# Side-chain replacements in a nanobody against heat shock cognate 70

The target was heat shock cognate 70 from Venturia.

Target sequence: MNRLPSGRINYLIRENEDYENEDGIEAERQQAKNRLEDYVHKLRDSIDDPAMNKKIGAGDKAKLYNQVVDVIAWLDGGSEMASSETYAKKKQELEDIAVPMIGRL

Starting nanobody, numbered sequentially rather than by an antibody scheme: EVQLVESGGGLVQPGGSLRLSCAASGRTYSIGDVGWFRQAPGQEREFVALIRLFLGSTDYSDSAKGRFTISRDNAKNTVYLQMNSLKPEDTGVYFCAARNITTGEFGYWGQGTQVTVSS

Predicted complex (target, then binder):
Amino acid sequence: MNRLPSGRINYLIRENEDYENEDGIEAERQQAKNRLEDYVHKLRDSIDDPAMNKKIGAGDKAKLYNQVVDVIAWLDGGSEMASSETYAKKKQELEDIAVPMIGRL
Amino acid sequence: EVQLVESGGGLVQPGGSLRLSCAASGRTYSIGDVGWFRQAPGQEREFVALIRLFLGSTDYSDSAKGRFTISRDNAKNTVYLQMNSLKPEDTGVYFCAARNITTGEFGYWGQGTQVTVSS
Repeated sequence: MNRLPSGRINYLIRENEDYENEDGIEAERQQAKNRLEDYVHKLRDSIDDPAMNKKIGAGDKAKLYNQVVDVIAWLDGGSEMASSETYAKKKQELEDIAVPMIGRL
Repeated sequence: EVQLVESGGGLVQPGGSLRLSCAASGRTYSIGDVGWFRQAPGQEREFVALIRLFLGSTDYSDSAKGRFTISRDNAKNTVYLQMNSLKPEDTGVYFCAARNITTGEFGYWGQGTQVTVSS
């Protein structure tokens, strides 16, 4: 802790490594957000298919629609600093409802 | 963050046809029902046609029924209004508008495109 030349160099290296880590975390957050948004788009397109929609019971339609709306509302206002894990959890929760009803997209 | 851009307006003779386009960009997953409205000078904006989210059921004003057709291309994020048998009284600025899916209100509006039906 008393080695000034090494301490300064280690400090700069560590600060740069922390900065690069933060860029990587933000990139993973954006990728997870994009995957959720893409899934929401695909899900809406599939629900809009008349043949697929007719196969879904009325209660299931309401459950799926409400979940889709809740995720969109969260994306619009509640997700600003959400982690990549939170985006992935939202996507998984939506898939858990949608896949039994309409299959994997 | 949703943007709607209309195109396809112009000058046309009575009896003619035009197809209007409404291209959506941005957070398009927030778009619910999409409609066309029109406004003549000095008049209030009036409803023309609507296409609903999911299954695409449609509604038309009395003046549009039988002459206009609203349709949607989800792959292009675009809604169309095919206008046939145009009359001078169809003249006006045509606006595309979309409901926000979470609020249910028409919160997204385009800039408008001019349609003029004149000899």

All structures and binding effects described here were computed, not measured.

## Y to L at position 29

The first mutant replaced Y29 in the binder's CDR1, which hydrogen-bonded to target E37 and lay against E37, V40, H41, I72 and L75. With L in its place, the modelled complex seemed about as tightly bound, and the starting design remained the parent sequence.

L29 kept target E37, V40, H41 and a backbone hydrogen bond with R44, but lost I72, L75 and the hydrogen bond to E37. Other shifts, including a new salt bridge from binder R27 to target E37, may have compensated.

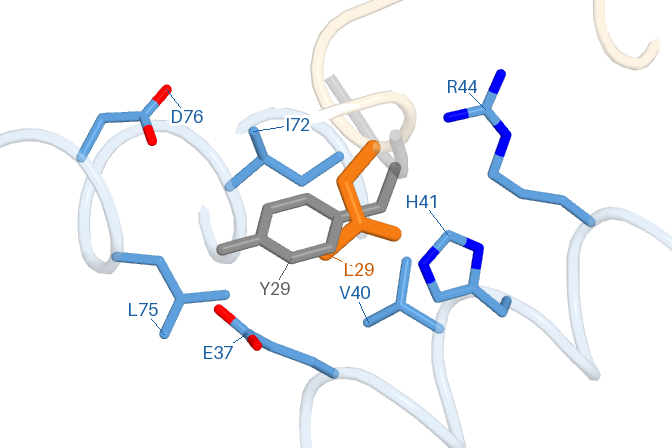
Y to L at position 29, with the old side chain in gray, the new one in orange, and target residues including E37, V40, H41 and R44 in blue. Dashes in these pictures mark polar contacts in a single prediction; the text counts only contacts that most of the models share.

## L to F at position 55

L55 in CDR2 touched target P50 and N53 and shared a backbone hydrogen bond with D48. Taken on its own, replacement by F appeared to favor predicted binding, and this mutant became the parent sequence.

F55 lay against different target residues, K61 and Y65. Its neighbor F54 gained a backbone hydrogen bond with target N53 and contact with L64, while binder R72 gained a hydrogen bond to the backbone of target D48. The ring probably reseated the loop, outweighing losses such as the hydrogen bond from binder S30 to target D76.

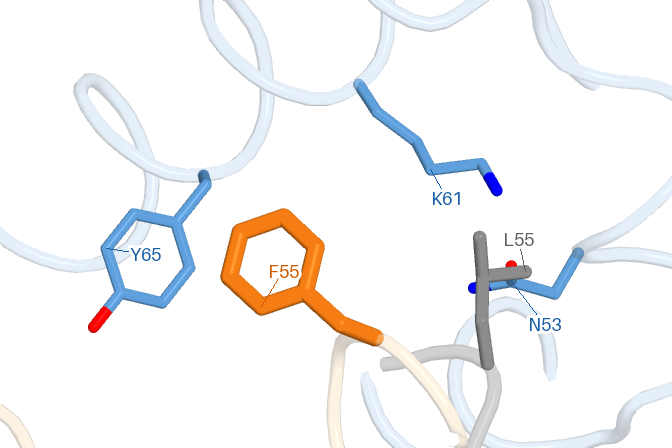
L to F at position 55, with the old binder laid onto the new pose beside target N53, K61 and Y65.

## Y to F at position 29

This replacement removed the hydroxyl from binder Y29, the hydrogen-bond partner of target E37. With F here, engagement with the target was predicted to be severely impaired, and the mutant was dropped.

F29 still touched target E37, V40, H41 and I72, but lost L75 and the hydrogen bonds with E37 and R44. The missing hydroxyl is an incomplete explanation, since L had been tolerated. The difference may lie in the backbone bond with R44, which L kept, or in the changed parent sequence.

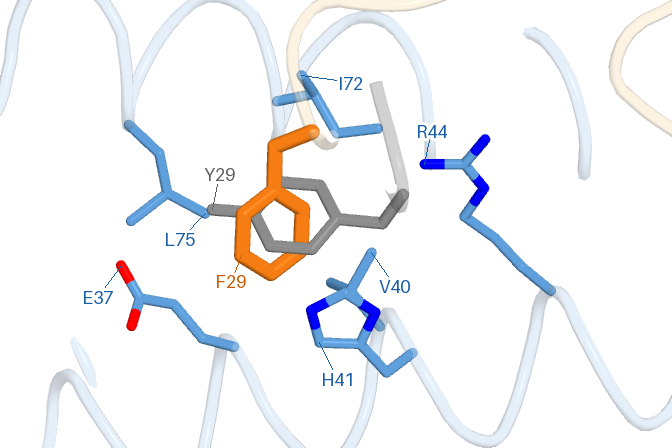
Y to F at position 29, with target E37, V40, H41, R44, I72 and L75.

## T to V at position 102

T102 in CDR3 rested against target I72 and A73. The computed verdict on the V mutant was an improved binder, and it became the parent sequence.

V102 touched the same two residues. Valine keeps threonine's branched shape but has a methyl in place of the hydroxyl, which probably suited this nonpolar patch of helix better.

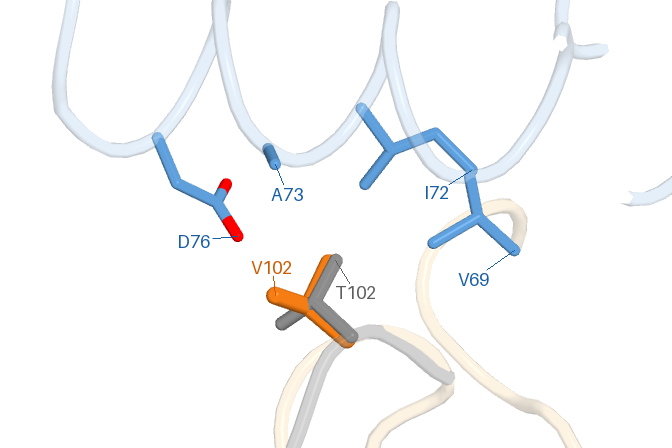
T to V at position 102, with target V69, I72, A73 and D76.

## G to R at position 32

G32 in CDR1 only grazed target R44. With R at this position, the modelled complex seemed more tightly bound, and the replacement joined the parent sequence.

R32 made only marginal contact with target Y65, and binder R72 no longer packed against target D48. These contacts did not explain the gain.

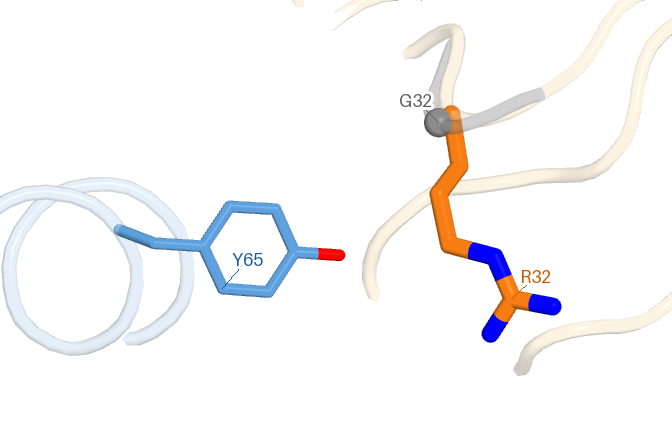
G to R at position 32, with target Y65.

## F to P at position 55

In the parent sequence, binder F55 now leaned on target Y65 alone. In isolation, replacement by P was predicted to disfavor binding strongly, and F was retained.

The mutant could not be placed reliably on the target. Proline removes the aromatic ring and restricts the backbone, and either change could have unsettled CDR2.

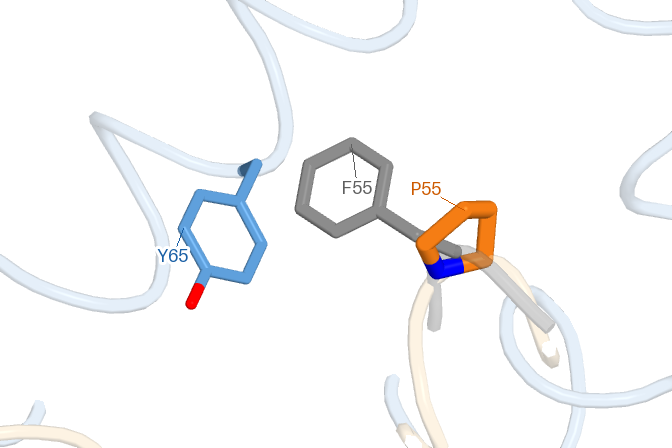
F to P at position 55, with the mutant laid onto the parent's pose beside target Y65.

## V to Y at position 102

Binder V102 sat against target I72 and A73. When the binder took on Y here, its predicted engagement was greatly impaired, so V stayed.

No dependable binding geometry emerged. A large ring was probably more than this spot on the helix could accommodate.

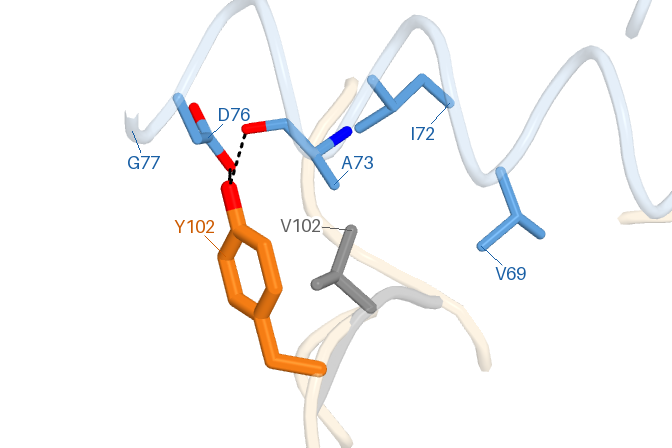
V to Y at position 102, with target V69, I72, A73, D76 and G77.

## F to Y at position 54

F54 in CDR2 contacted target I47, K61 and Y65 and shared a backbone hydrogen bond with N53. The Y mutant was predicted to be a much poorer binder and was discarded.

Its position on the target was uncertain. Tyrosine adds only a hydroxyl, suggesting that the site lacked either room or a partner for that polar group.

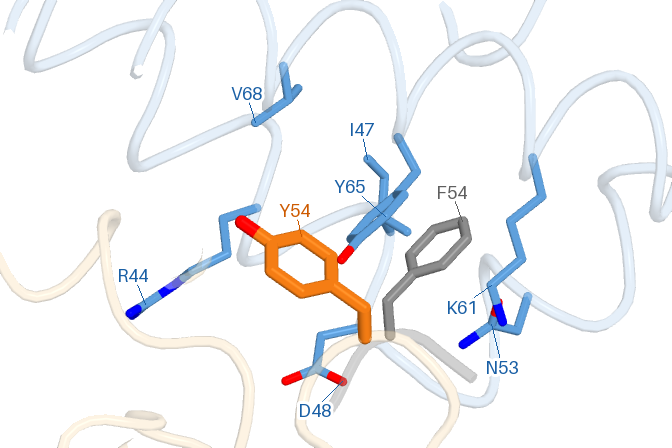
F to Y at position 54, with target residues including I47, N53, K61 and Y65.

## F to L at position 55

This replacement returned binder F55, which touched target Y65, to the original L. The modelled complex seemed far more loosely bound, and the parent sequence stood.

No reliable pose was found, although the starting design had bound in the model with L55. The result supported a preference for a ring here, and the replacements at binder positions 32 and 102 may have deepened that dependence.

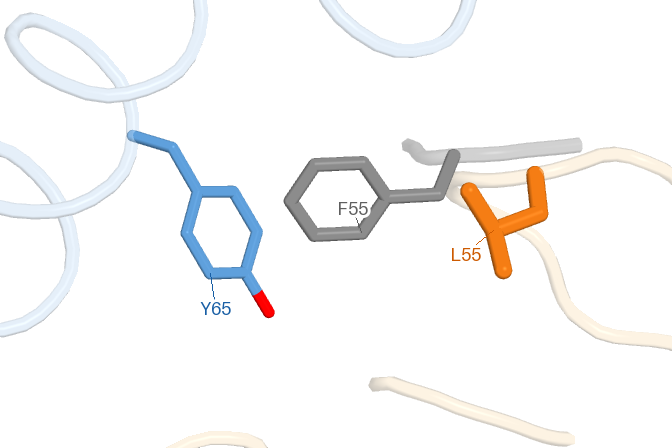
F to L at position 55, with target Y65.

## L to E at position 53

L53 in CDR2 only brushed target R44 and D48. By itself, replacement by E appeared to disfavor predicted binding heavily, and it was not kept.

The mutant had no well-defined placement. Although glutamate could in principle pair with target R44, repulsion from D48 or the cost of partly burying a charge may have dominated.

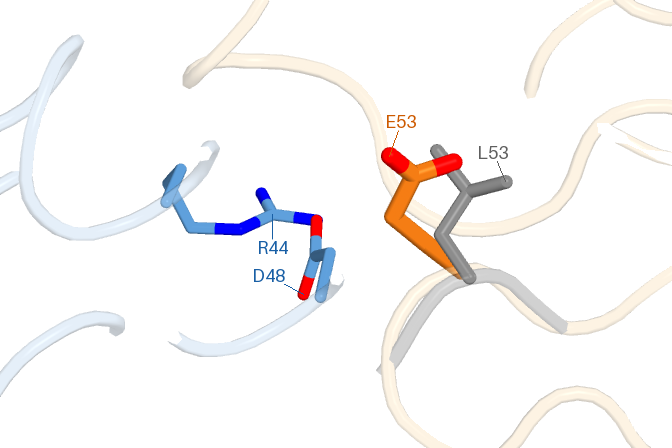
L to E at position 53, with the mutant laid onto the parent's pose beside target R44 and D48.

## V to S at position 102

Binder V102 presented a branched, nonpolar side chain to target I72 and A73. With the smaller S, engagement was expected to be sharply impaired, and V was kept.

S102 formed a hydrogen bond to target D76 but gave up both packing contacts. Binder F54 also lost its backbone bond with target N53, while binder F55 regained target K61. The new polar bond apparently could not repay the lost nonpolar contact.

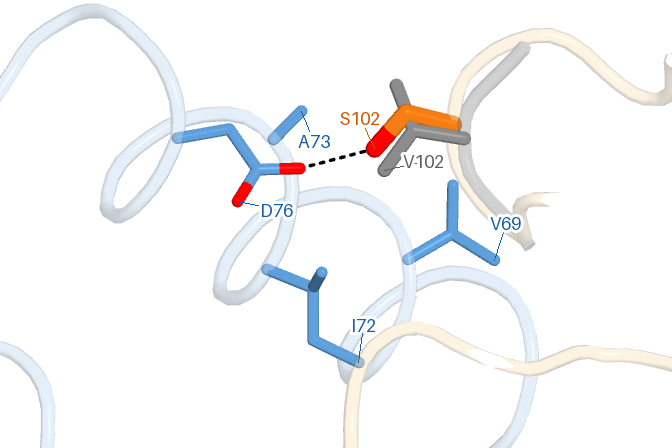
V to S at position 102, with target V69, I72, A73 and D76.

## G to R at position 26

G26 in CDR1 made glancing contact with target H41. With R here, the computed complex seemed much more loosely bound, and the mutant was set aside.

R26 found no lasting partner, and adjacent R27 exchanged its salt bridge with target D76 for contact with H41. Binder F54 lost target N53 and K61 and touched V68. Glycine may have allowed a loop shape that held the wider interface in register.

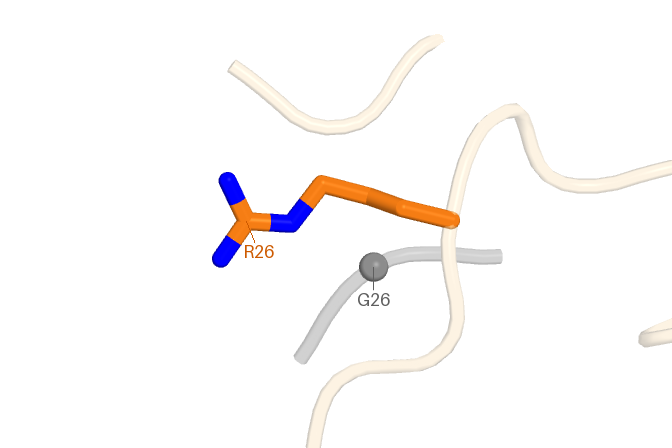
G to R at position 26, with no target residue close enough to be drawn.

## F to K at position 54

The ring of binder F54 lay among target I47, K61 and Y65. Taken alone, replacement by K was predicted to disfavor binding strongly, leaving the parent sequence unchanged.

No trustworthy complex was obtained. Losing the ring and bringing a positive charge near target K61 were both plausible causes. As with Y, the site seemed to reject added polarity.

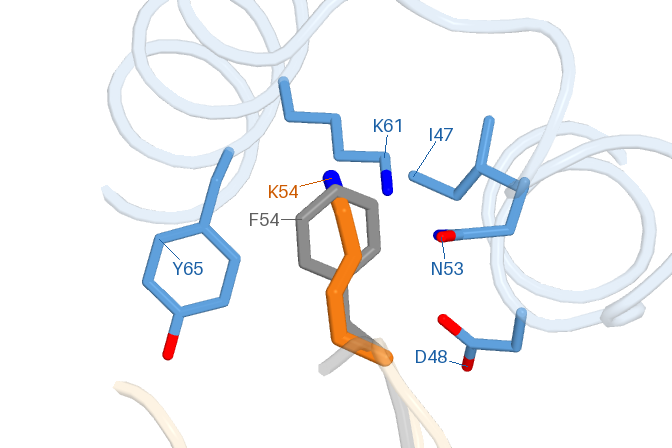
F to K at position 54, with the mutant laid onto the parent's pose beside target I47, D48, N53, K61 and Y65.

## E to T at position 105

E105 in CDR3 had no consistent contact with the target. When the binder took on T, its predicted engagement was essentially preserved, and the parent sequence kept E.

T105 also lacked a steady partner, so the negative charge here probably contributed little.

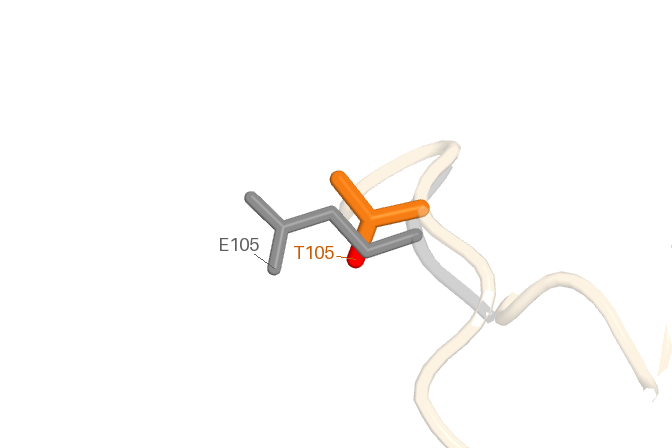
E to T at position 105, with no target residue close enough to be drawn.

## G to D at position 107

G107 in CDR3 made no persistent target contact. The computed verdict on the D mutant was a roughly equivalent binder, and it was not carried forward.

D107 stayed out of the interface, which likely explained why the added charge was tolerated.

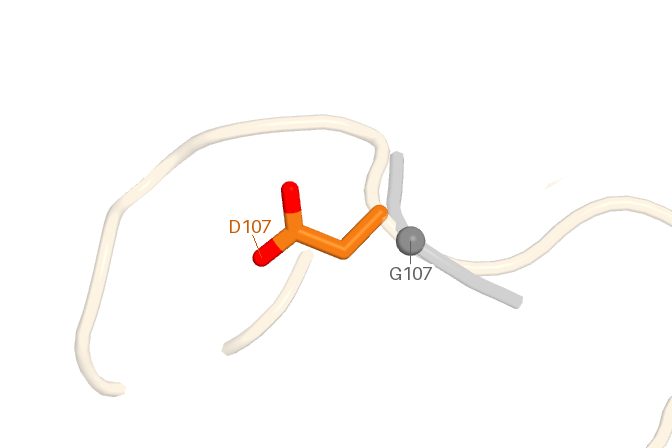
G to D at position 107, with no target residue close enough to be drawn.

## V to W at position 102

Binder V102 covered target I72 and A73. With W in its place, the modelled complex seemed far more loosely bound, and V remained.

The mutant could not be positioned with confidence. Together with the T, Y and S results, this suggested a site suited to a compact, nonpolar side chain.

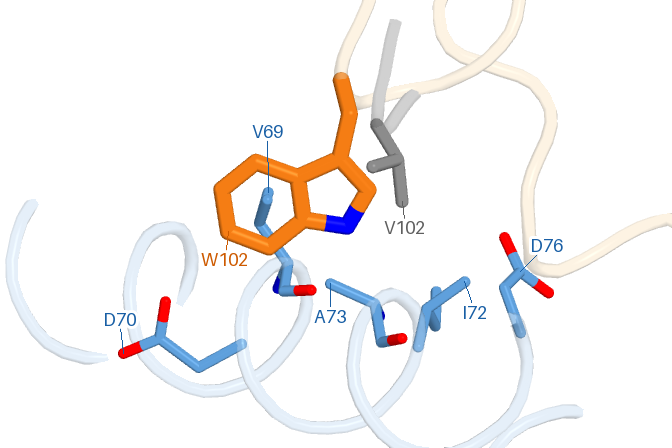
V to W at position 102, with the mutant laid onto the parent's pose beside target V69, D70, I72, A73 and D76.

## The final design

The best design combined L to F at position 55, T to V at position 102 and G to R at position 32. It was predicted to bind far better than the starting nanobody, through a confidently modelled interface.

Final sequence: EVQLVESGGGLVQPGGSLRLSCAASGRTYSIRDVGWFRQAPGQEREFVALIRLFFGSTDYSDSAKGRFTISRDNAKNTVYLQMNSLKPEDTGVYFCAARNIVTGEFGYWGQGTQVTVSS

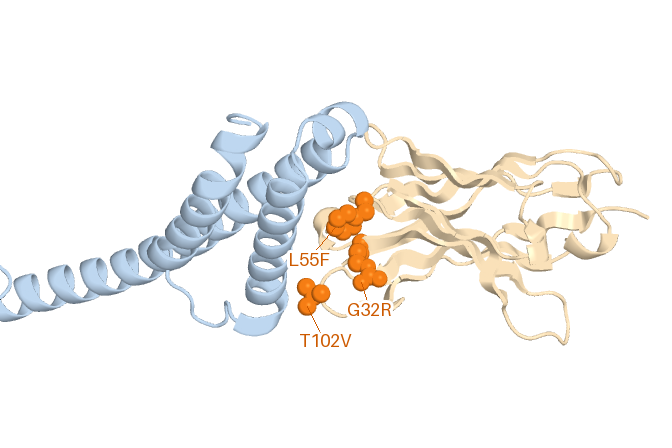
The final complex, with the target in pale blue, the binder in pale orange and the replaced side chains R32, F55 and V102 as orange spheres.

## What the predictions favored

The predictions favored aromatic and aliphatic side chains against the target's helices at three sites. In CDR1, Y29 spanned target E37, V40, H41, R44, I72 and L75. In CDR2, phenylalanine was preferred at both 54 and 55, with F54 against target I47, K61 and Y65 and F55 against Y65. In CDR3, the branched, nonpolar I101 and V102 together covered target Y65, V69, I72 and A73.

Polar links completed the interface: binder R27 to target D76, binder Y29 to target E37, binder Y29 and I31 to target R44, binder F54 to target N53, and framework R72 and N74 to the backbone of target D48. Arginine was also favored over glycine at binder position 32, for unclear reasons.

On the binder, the predictions argued against Y or K at 54, P or L at 55, large rings or S at 102, E at 53, R at 26 and F at 29, although L at 29 was tolerated in the starting design. The replacements at 105 and 107, outside the interface, made little predicted difference.